The target was the 4'-phosphopantetheinyl transferase of Catenulispora.

Target sequence: MTDRIRVWIISTDTPPETAEGYESLLDDGERAQAADFLHERDQLRYLVAHGARRQILGRELDIAPQSLTFTADTNGKPALTDGGPHISLAHDGALALLAVAANREVGVDVRQLAEGLDPVDMSERYFLPFEARYVAGGHDLLEQTDRYARLWTRKEAAAKVAGGLGWANTKAAVLQRDLVACVEPASSHRHRVLPVPVPSGYRAAVALFGEAPFQVEVVTFEA

Starting minibinder: GDGGISRRQREAAYAIFAYLLDALERRRPPAEIERRFRRFLRSVRLSPPERRGVLLVVRRQARRFIRRDPSNASEGRGVIARVERLL

All structures and binding effects described here were predicted by computation, not measured.

## Mutant 1: Y14W+P30H

Binder Y14, in helix 1, made a backbone hydrogen bond with target Y126, while P30, in helix 2, packed against target D36 and F37. Y14W+P30H probably impaired binding severely and was discarded. No reliable pose emerged, so the effects of the bulkier ring and the lost proline could not be separated.

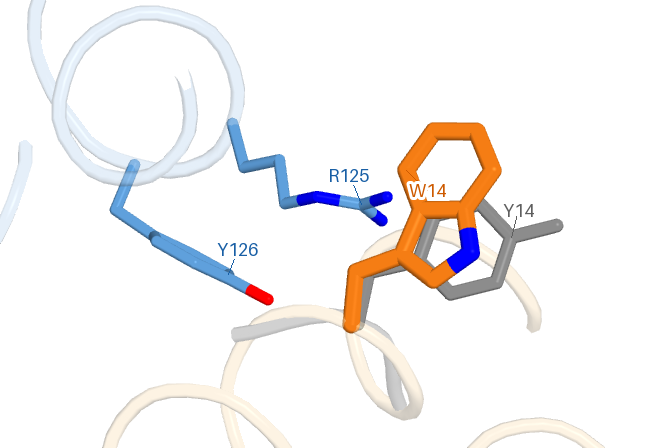
Y14W overlaid on the earlier pose near target R125 and Y126, with the old side chain gray, the new one orange and target residues blue. In every panel, a dashed line is a polar contact in that particular model; only those that persist from model to model count as bonds in the text.

## Mutant 2: A18M+P29T

Binder A18, in helix 1, lay against target M122 and Y126, and P29, in the following loop, touched target F37, Y46 and H91. The A18M+P29T variant was predicted to be a much weaker binder than the starting design. It could not be placed with confidence. Methionine may have needed more room than the alanine site offered, although the loop also changed.

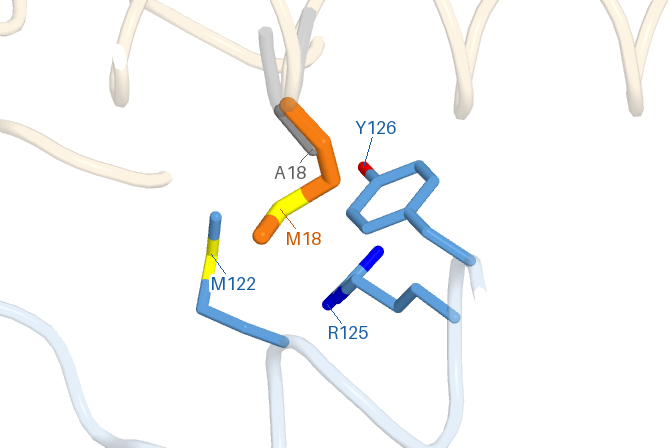
A18M overlaid on the earlier pose beside target M122, R125 and Y126.

## Mutant 3: A18K+R27Q

Binder A18 faced target M122 and Y126, while loop residue R27 formed a salt bridge with target D42, close to the like-charged R41. Carrying A18K+R27Q, the binder fell far short of the starting design in modeled binding. Its pose was uncertain. A long, charged side chain at a snug site and the loss of an ion pair were both plausible causes.

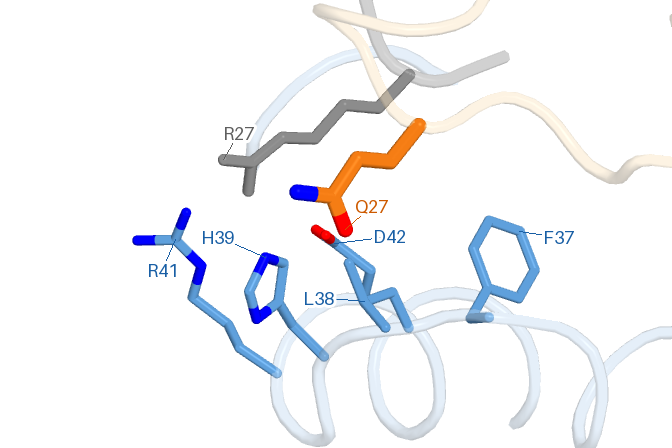
R27Q among target F37, L38, H39, R41 and D42.

## Mutant 4: Y14D+P29S

Binder Y14 hydrogen-bonded to target Y126 through the backbone, and P29 rested on target F37, Y46 and H91. Y14D+P29S appeared to improve predicted binding greatly, and this mutant became the working design.

D14 formed a salt bridge with target R125. S29 kept only the F37 contact, but its neighbors rearranged: binder R28 switched from target D109 to D92, and A31 gained a backbone hydrogen bond with target D36. Both the new charge pair and a more adaptable loop could have helped.

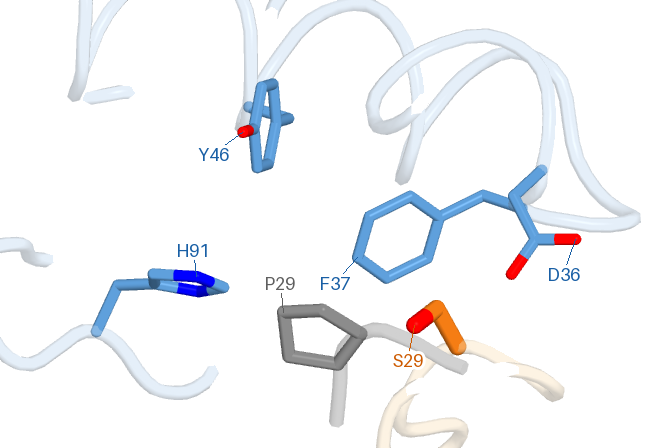
P29S near target D36, F37, Y46 and H91.

## Mutant 5: A15V+F17E

In helix 1, binder A15 touched target Y126 and F17 lay against target R125. Modeling suggested that, upon A15V+F17E, the binder retained about the same affinity, so the working design was unchanged.

In a shifted pose, V15 reached target W167 and A168, while E17 paired with R125 and hydrogen-bonded to Y126. Binder D14 lost its own bridge to R125, so one acid may simply have replaced another.

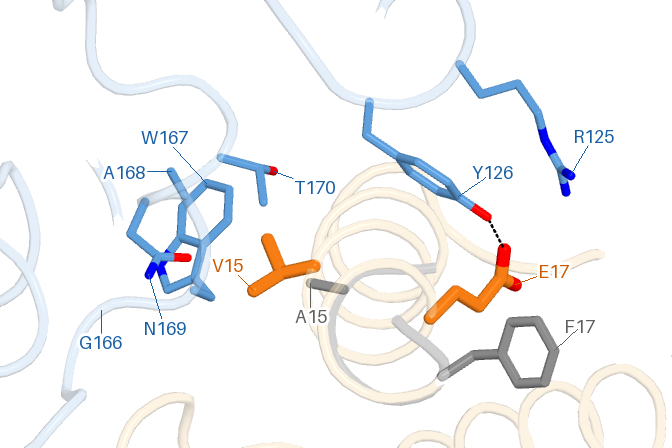
A15V+F17E near target R125, Y126 and W167, with the old binder overlaid on the new pose.

## Mutant 6: D14R+A15E

Binder D14 was paired with target R125, and A15 sat against target Y126. D14R+A15E probably weakened binding drastically and was set aside. No dependable pose was found. Reversing the charge at position 14 would have turned attraction to R125 into repulsion, though the larger, charged E15 may also have contributed.

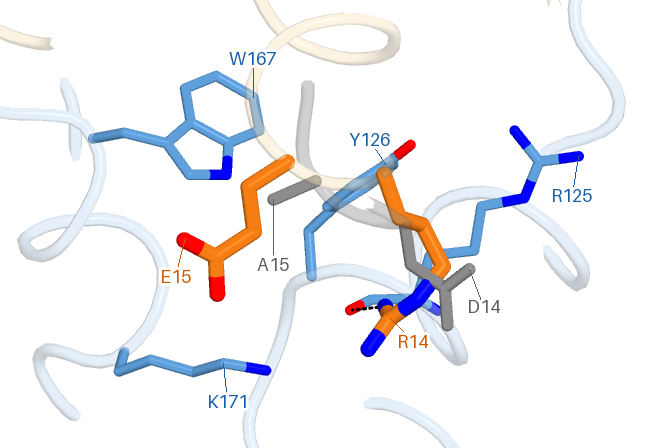
D14R+A15E beside target R125, Y126, W167 and K171.

## Mutant 7: A12S+R27K

Binder A12, in helix 1, grazed target W167, while R27 touched target H39 and formed a salt bridge with D42. The A12S+R27K variant was a far weaker binder than the working design in the predictions.

The pose moved, and S12 had no lasting contact. K27 still touched D42 but made no salt bridge. Lysine may have preserved the charge without reproducing arginine's reach and hydrogen-bonding geometry.

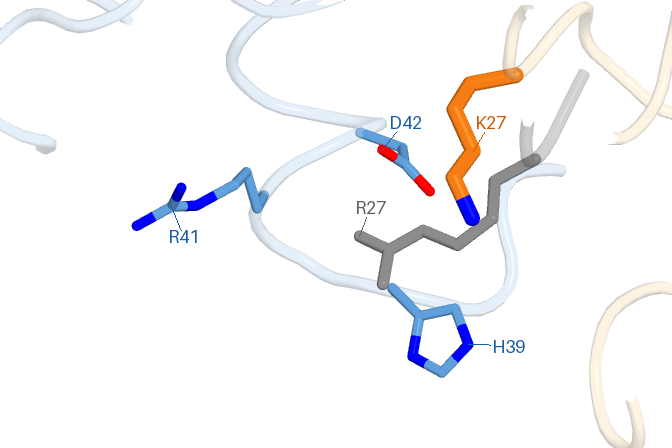
R27K near target H39, R41 and D42.

## Mutant 8: A31F+P70R

Binder A31, in helix 2, made a backbone hydrogen bond with target D36, whereas loop residue P70 had no regular target contact. With A31F+P70R, the binder was predicted to outperform the working design, and both mutations were carried forward.

F31 kept the backbone bond, R70 stayed off the target, and binder N72 gained a contact with target L117. These small changes did not clearly explain the gain.

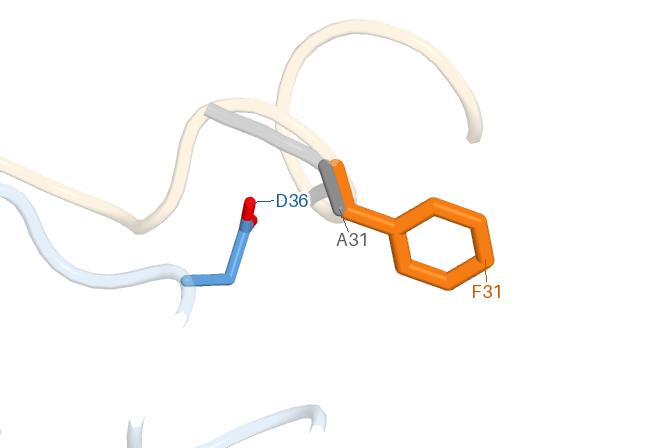
A31F beside target D36.

## Mutant 9: Y19I+R36L

Binder Y19, in helix 1, brushed target Y126, and R36, in helix 2, formed a salt bridge with target E156. Y19I+R36L appeared to impair modeled binding severely and was not kept.

In the altered pose, I19 packed against target W167, while L36 only skimmed target L165. The new hydrophobic contacts probably could not compensate for leaving E156 without its partner.

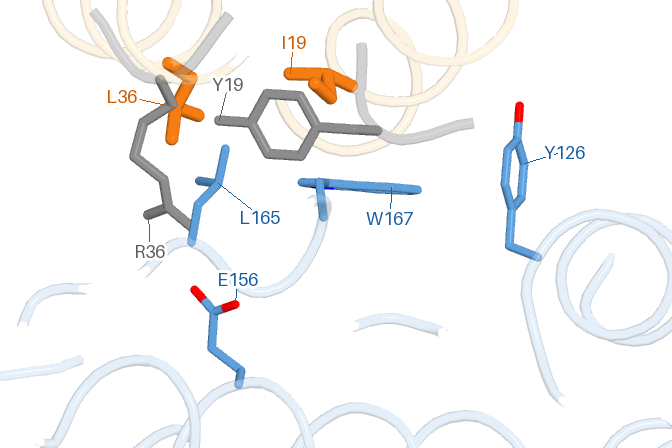
Y19I+R36L among target Y126, E156, L165 and W167.

## Mutant 10: S43V+Q61R

Binder S43, in helix 2, touched target G166 and hydrogen-bonded to the backbone of W167. Binder Q61, in helix 3, lightly contacted target R125. Modeling suggested that S43V+Q61R cost the binder much of its affinity, and the pair was rejected.

V43 packed against target L165, R61 made no persistent contact, and binder D14 lost its salt bridge. Valine lacked the hydroxyl for hydrogen bonding, and an added positive charge near R125 may also have been unfavorable.

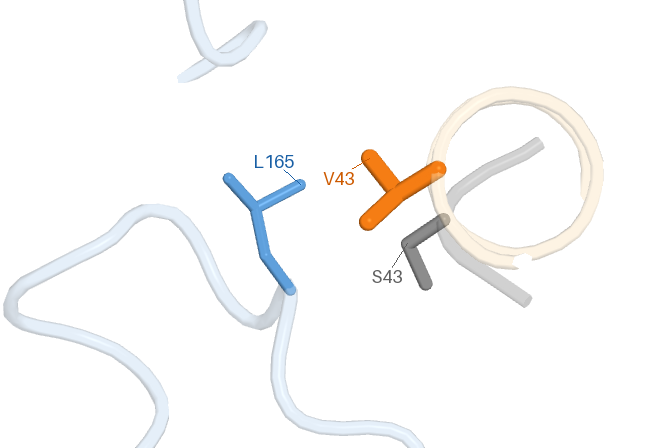
S43V near target L165, with the old binder overlaid on the new pose.

## Mutant 11: F17W+Y19E

Binder F17 rested on target R125, and Y19 was in slight contact with target Y126. F17W+Y19E probably caused a large loss of binding, leaving the working design in place. Without a credible pose, the cause could not be assigned to either the larger ring or the new charge.

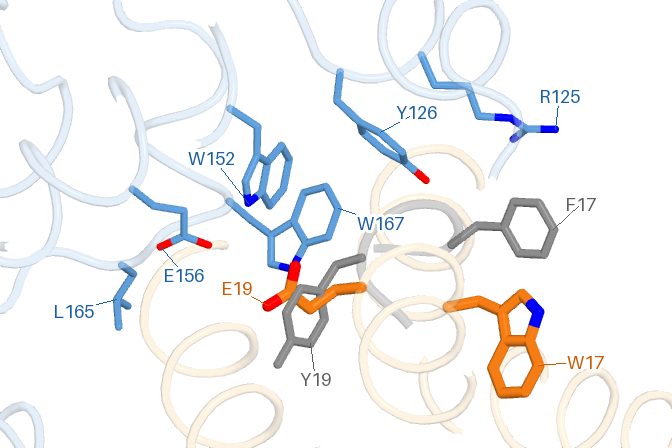
F17W+Y19E near target R125, Y126, W152, E156, L165 and W167.

## Mutant 12: G4R+V44L

Binder G4, in the N-terminal loop, had no stable target contact, while V44, in helix 2, packed against target W167. The G4R+V44L variant was computed to be a stronger binder than the working design and replaced it.

R4 remained off the target, and L44 kept the W167 contact. Binder R36 gained packing and a hydrogen bond to the backbone of target L165, and Q61 hydrogen-bonded to target R125. Leucine's extra reach may have seated helix 2 better, although an indirect effect of R4 remained possible.

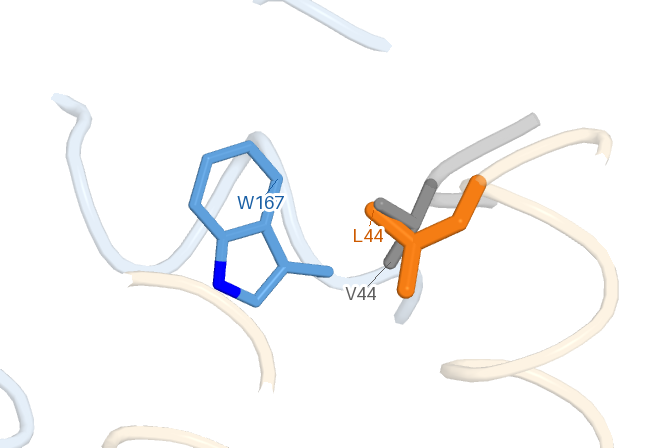
V44L beside target W167.

## Mutant 13: F17I+E25I

In helix 1, binder F17 packed against target R125 and E25 against target L117. The binder carrying F17I+E25I underperformed the working design in predicted binding and was dropped.

I25 maintained the L117 contact, but I17 scarcely reached R125. An arginine can stack on an aromatic ring or pair with an acid, as with F17 and E17, and isoleucine offered neither option. This may have accounted for part of the loss.

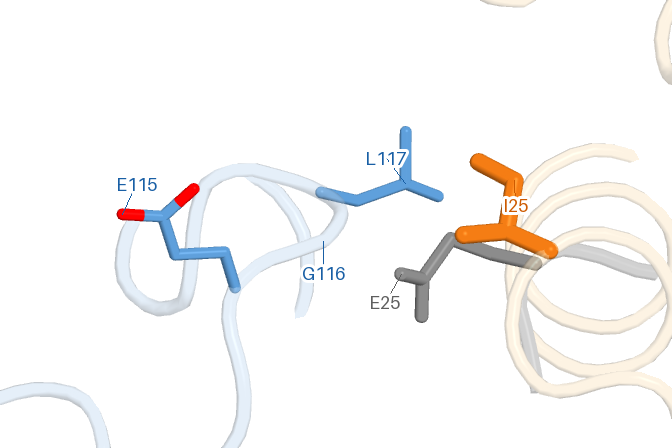
E25I near target E115, G116 and L117.

## Mutant 14: R26L+F40M

Binder R26, at the end of helix 1, formed a salt bridge with target D92 and lay against R111 despite their like charges. Binder F40, in helix 2, contacted target Y126, L165, G166, W167 and T170. R26L+F40M appeared to reduce predicted binding sharply and was discarded. No convincing pose remained. Removing either the ion pair or the extensively packed ring could have been responsible.

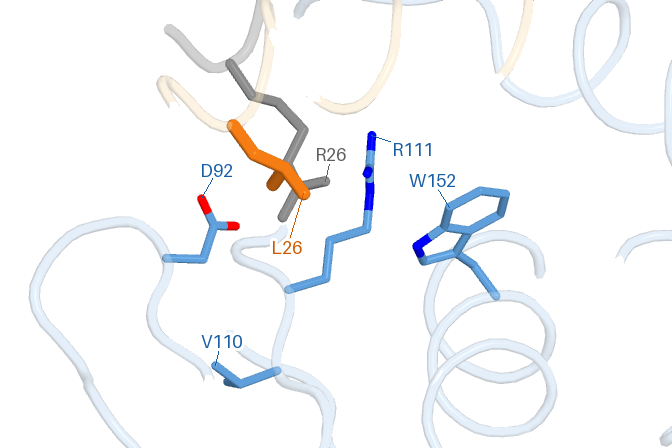
R26L among target D92, V110, R111 and W152.

## Mutant 15: A12M+A18R

Binder A12 touched target W167, and A18 was nestled against target M122, R125 and Y126. Modeling suggested that, upon A12M+A18R, the binder lost a great deal of affinity, so neither mutation was retained.

The binder shifted: M12 grazed target E184, R18 lay against target Y126 and W167, and the D14 salt bridge broke. Like methionine and lysine before it, arginine was probably too large for position 18, although none was tested alone.

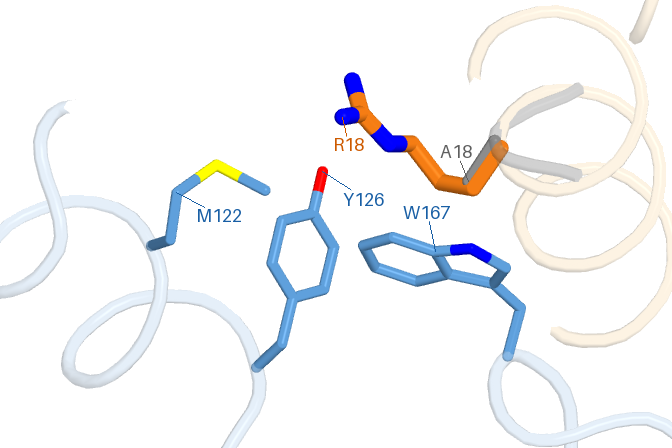
A18R near target M122, Y126 and W167, with the old binder overlaid on the new pose.

## Mutant 16: E11D+L44F

Binder E11, in helix 1, lightly touched target R125 and W167, while L44 packed against W167. E11D+L44F probably impaired binding heavily and was not adopted.

The pose changed, neither new residue held a contact, and binder R8 and A12 also left W167. A site that accepted valine and leucine may have been unable to accommodate a rigid ring, though shortening residue 11 could have contributed.

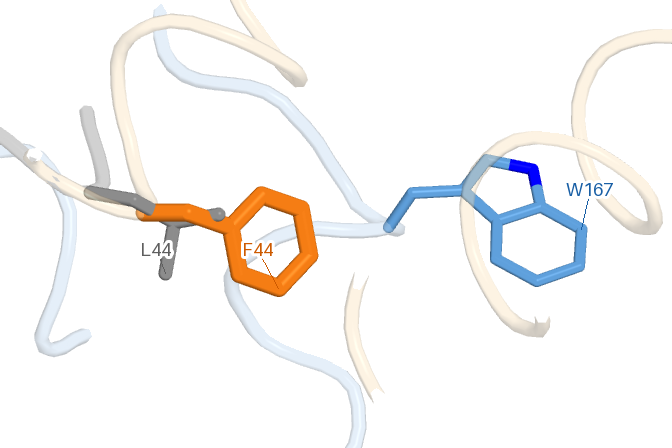
L44F beside target W167.

## Mutant 17: F31W+R36Q

Binder F31 made a backbone hydrogen bond with target D36. Binder R36 paired with target E156 and both packed against and hydrogen-bonded to L165. The F31W+R36Q variant was predicted to be a weaker binder than the working design and was not kept.

W31 preserved the backbone bond and added a contact with target Q33, but Q36 made only glancing contact with L165. As with leucine at this position, losing the E156 salt bridge was the likely cost.

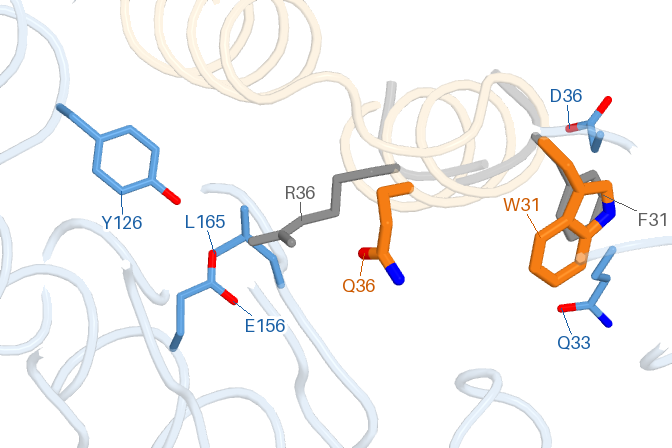
F31W+R36Q near target Q33, D36, Y126, E156 and L165.

## What the predictions favored

The best design combined G4R+Y14D+P29S+A31F+V44L+P70R. It had a confidently modeled interface and was predicted to bind far better than the starting design.

Final sequence: GDGRISRRQREAADAIFAYLLDALERRRSPFEIERRFRRFLRSLRLSPPERRGVLLVVRRQARRFIRRDRSNASEGRGVIARVERLL

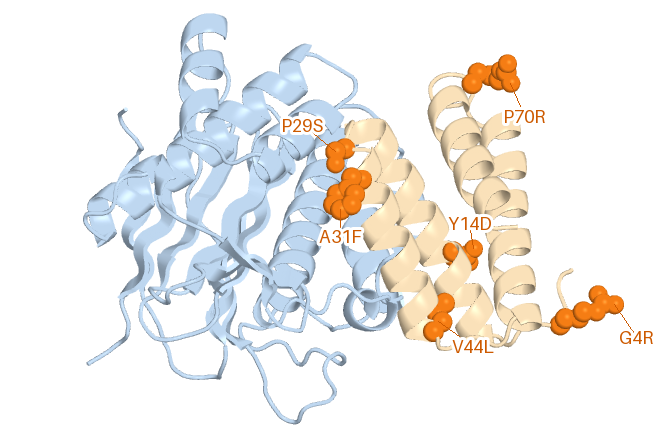
The final complex, with the target pale blue, the binder pale orange and side chains that differ from the start as orange spheres.

Because mutations were always made in pairs, the preferences at individual positions were inferences. Along binder helix 1, the predictions favored an acid facing target R125, supplied by D14, with F17 packed alongside. Small alanines at positions 12, 15 and 18 allowed a close approach to target W167, Y126 and M122, although valine was tolerated at 15.

Charge pairs anchored the neighboring surface: binder D22 with target R111, R26 and R28 with target D92, R27 with target D42, and R36 with target E156. Around target L165 to W167, the models favored the aromatic ring of binder F40, the hydrogen-bonding S43 and a medium-sized aliphatic residue at 44, preferably leucine. Binder S29 and F31 suited the edge near target F37 and D36, while R4 and R70 had no evident interface role.

The changes to avoid, according to these predictions, were long side chains at binder position 18, added positive charge facing target R125, an aromatic ring at 44, loss of the ring at 40 or the hydroxyl at 43, and replacement of the arginines at 26, 27 and 36.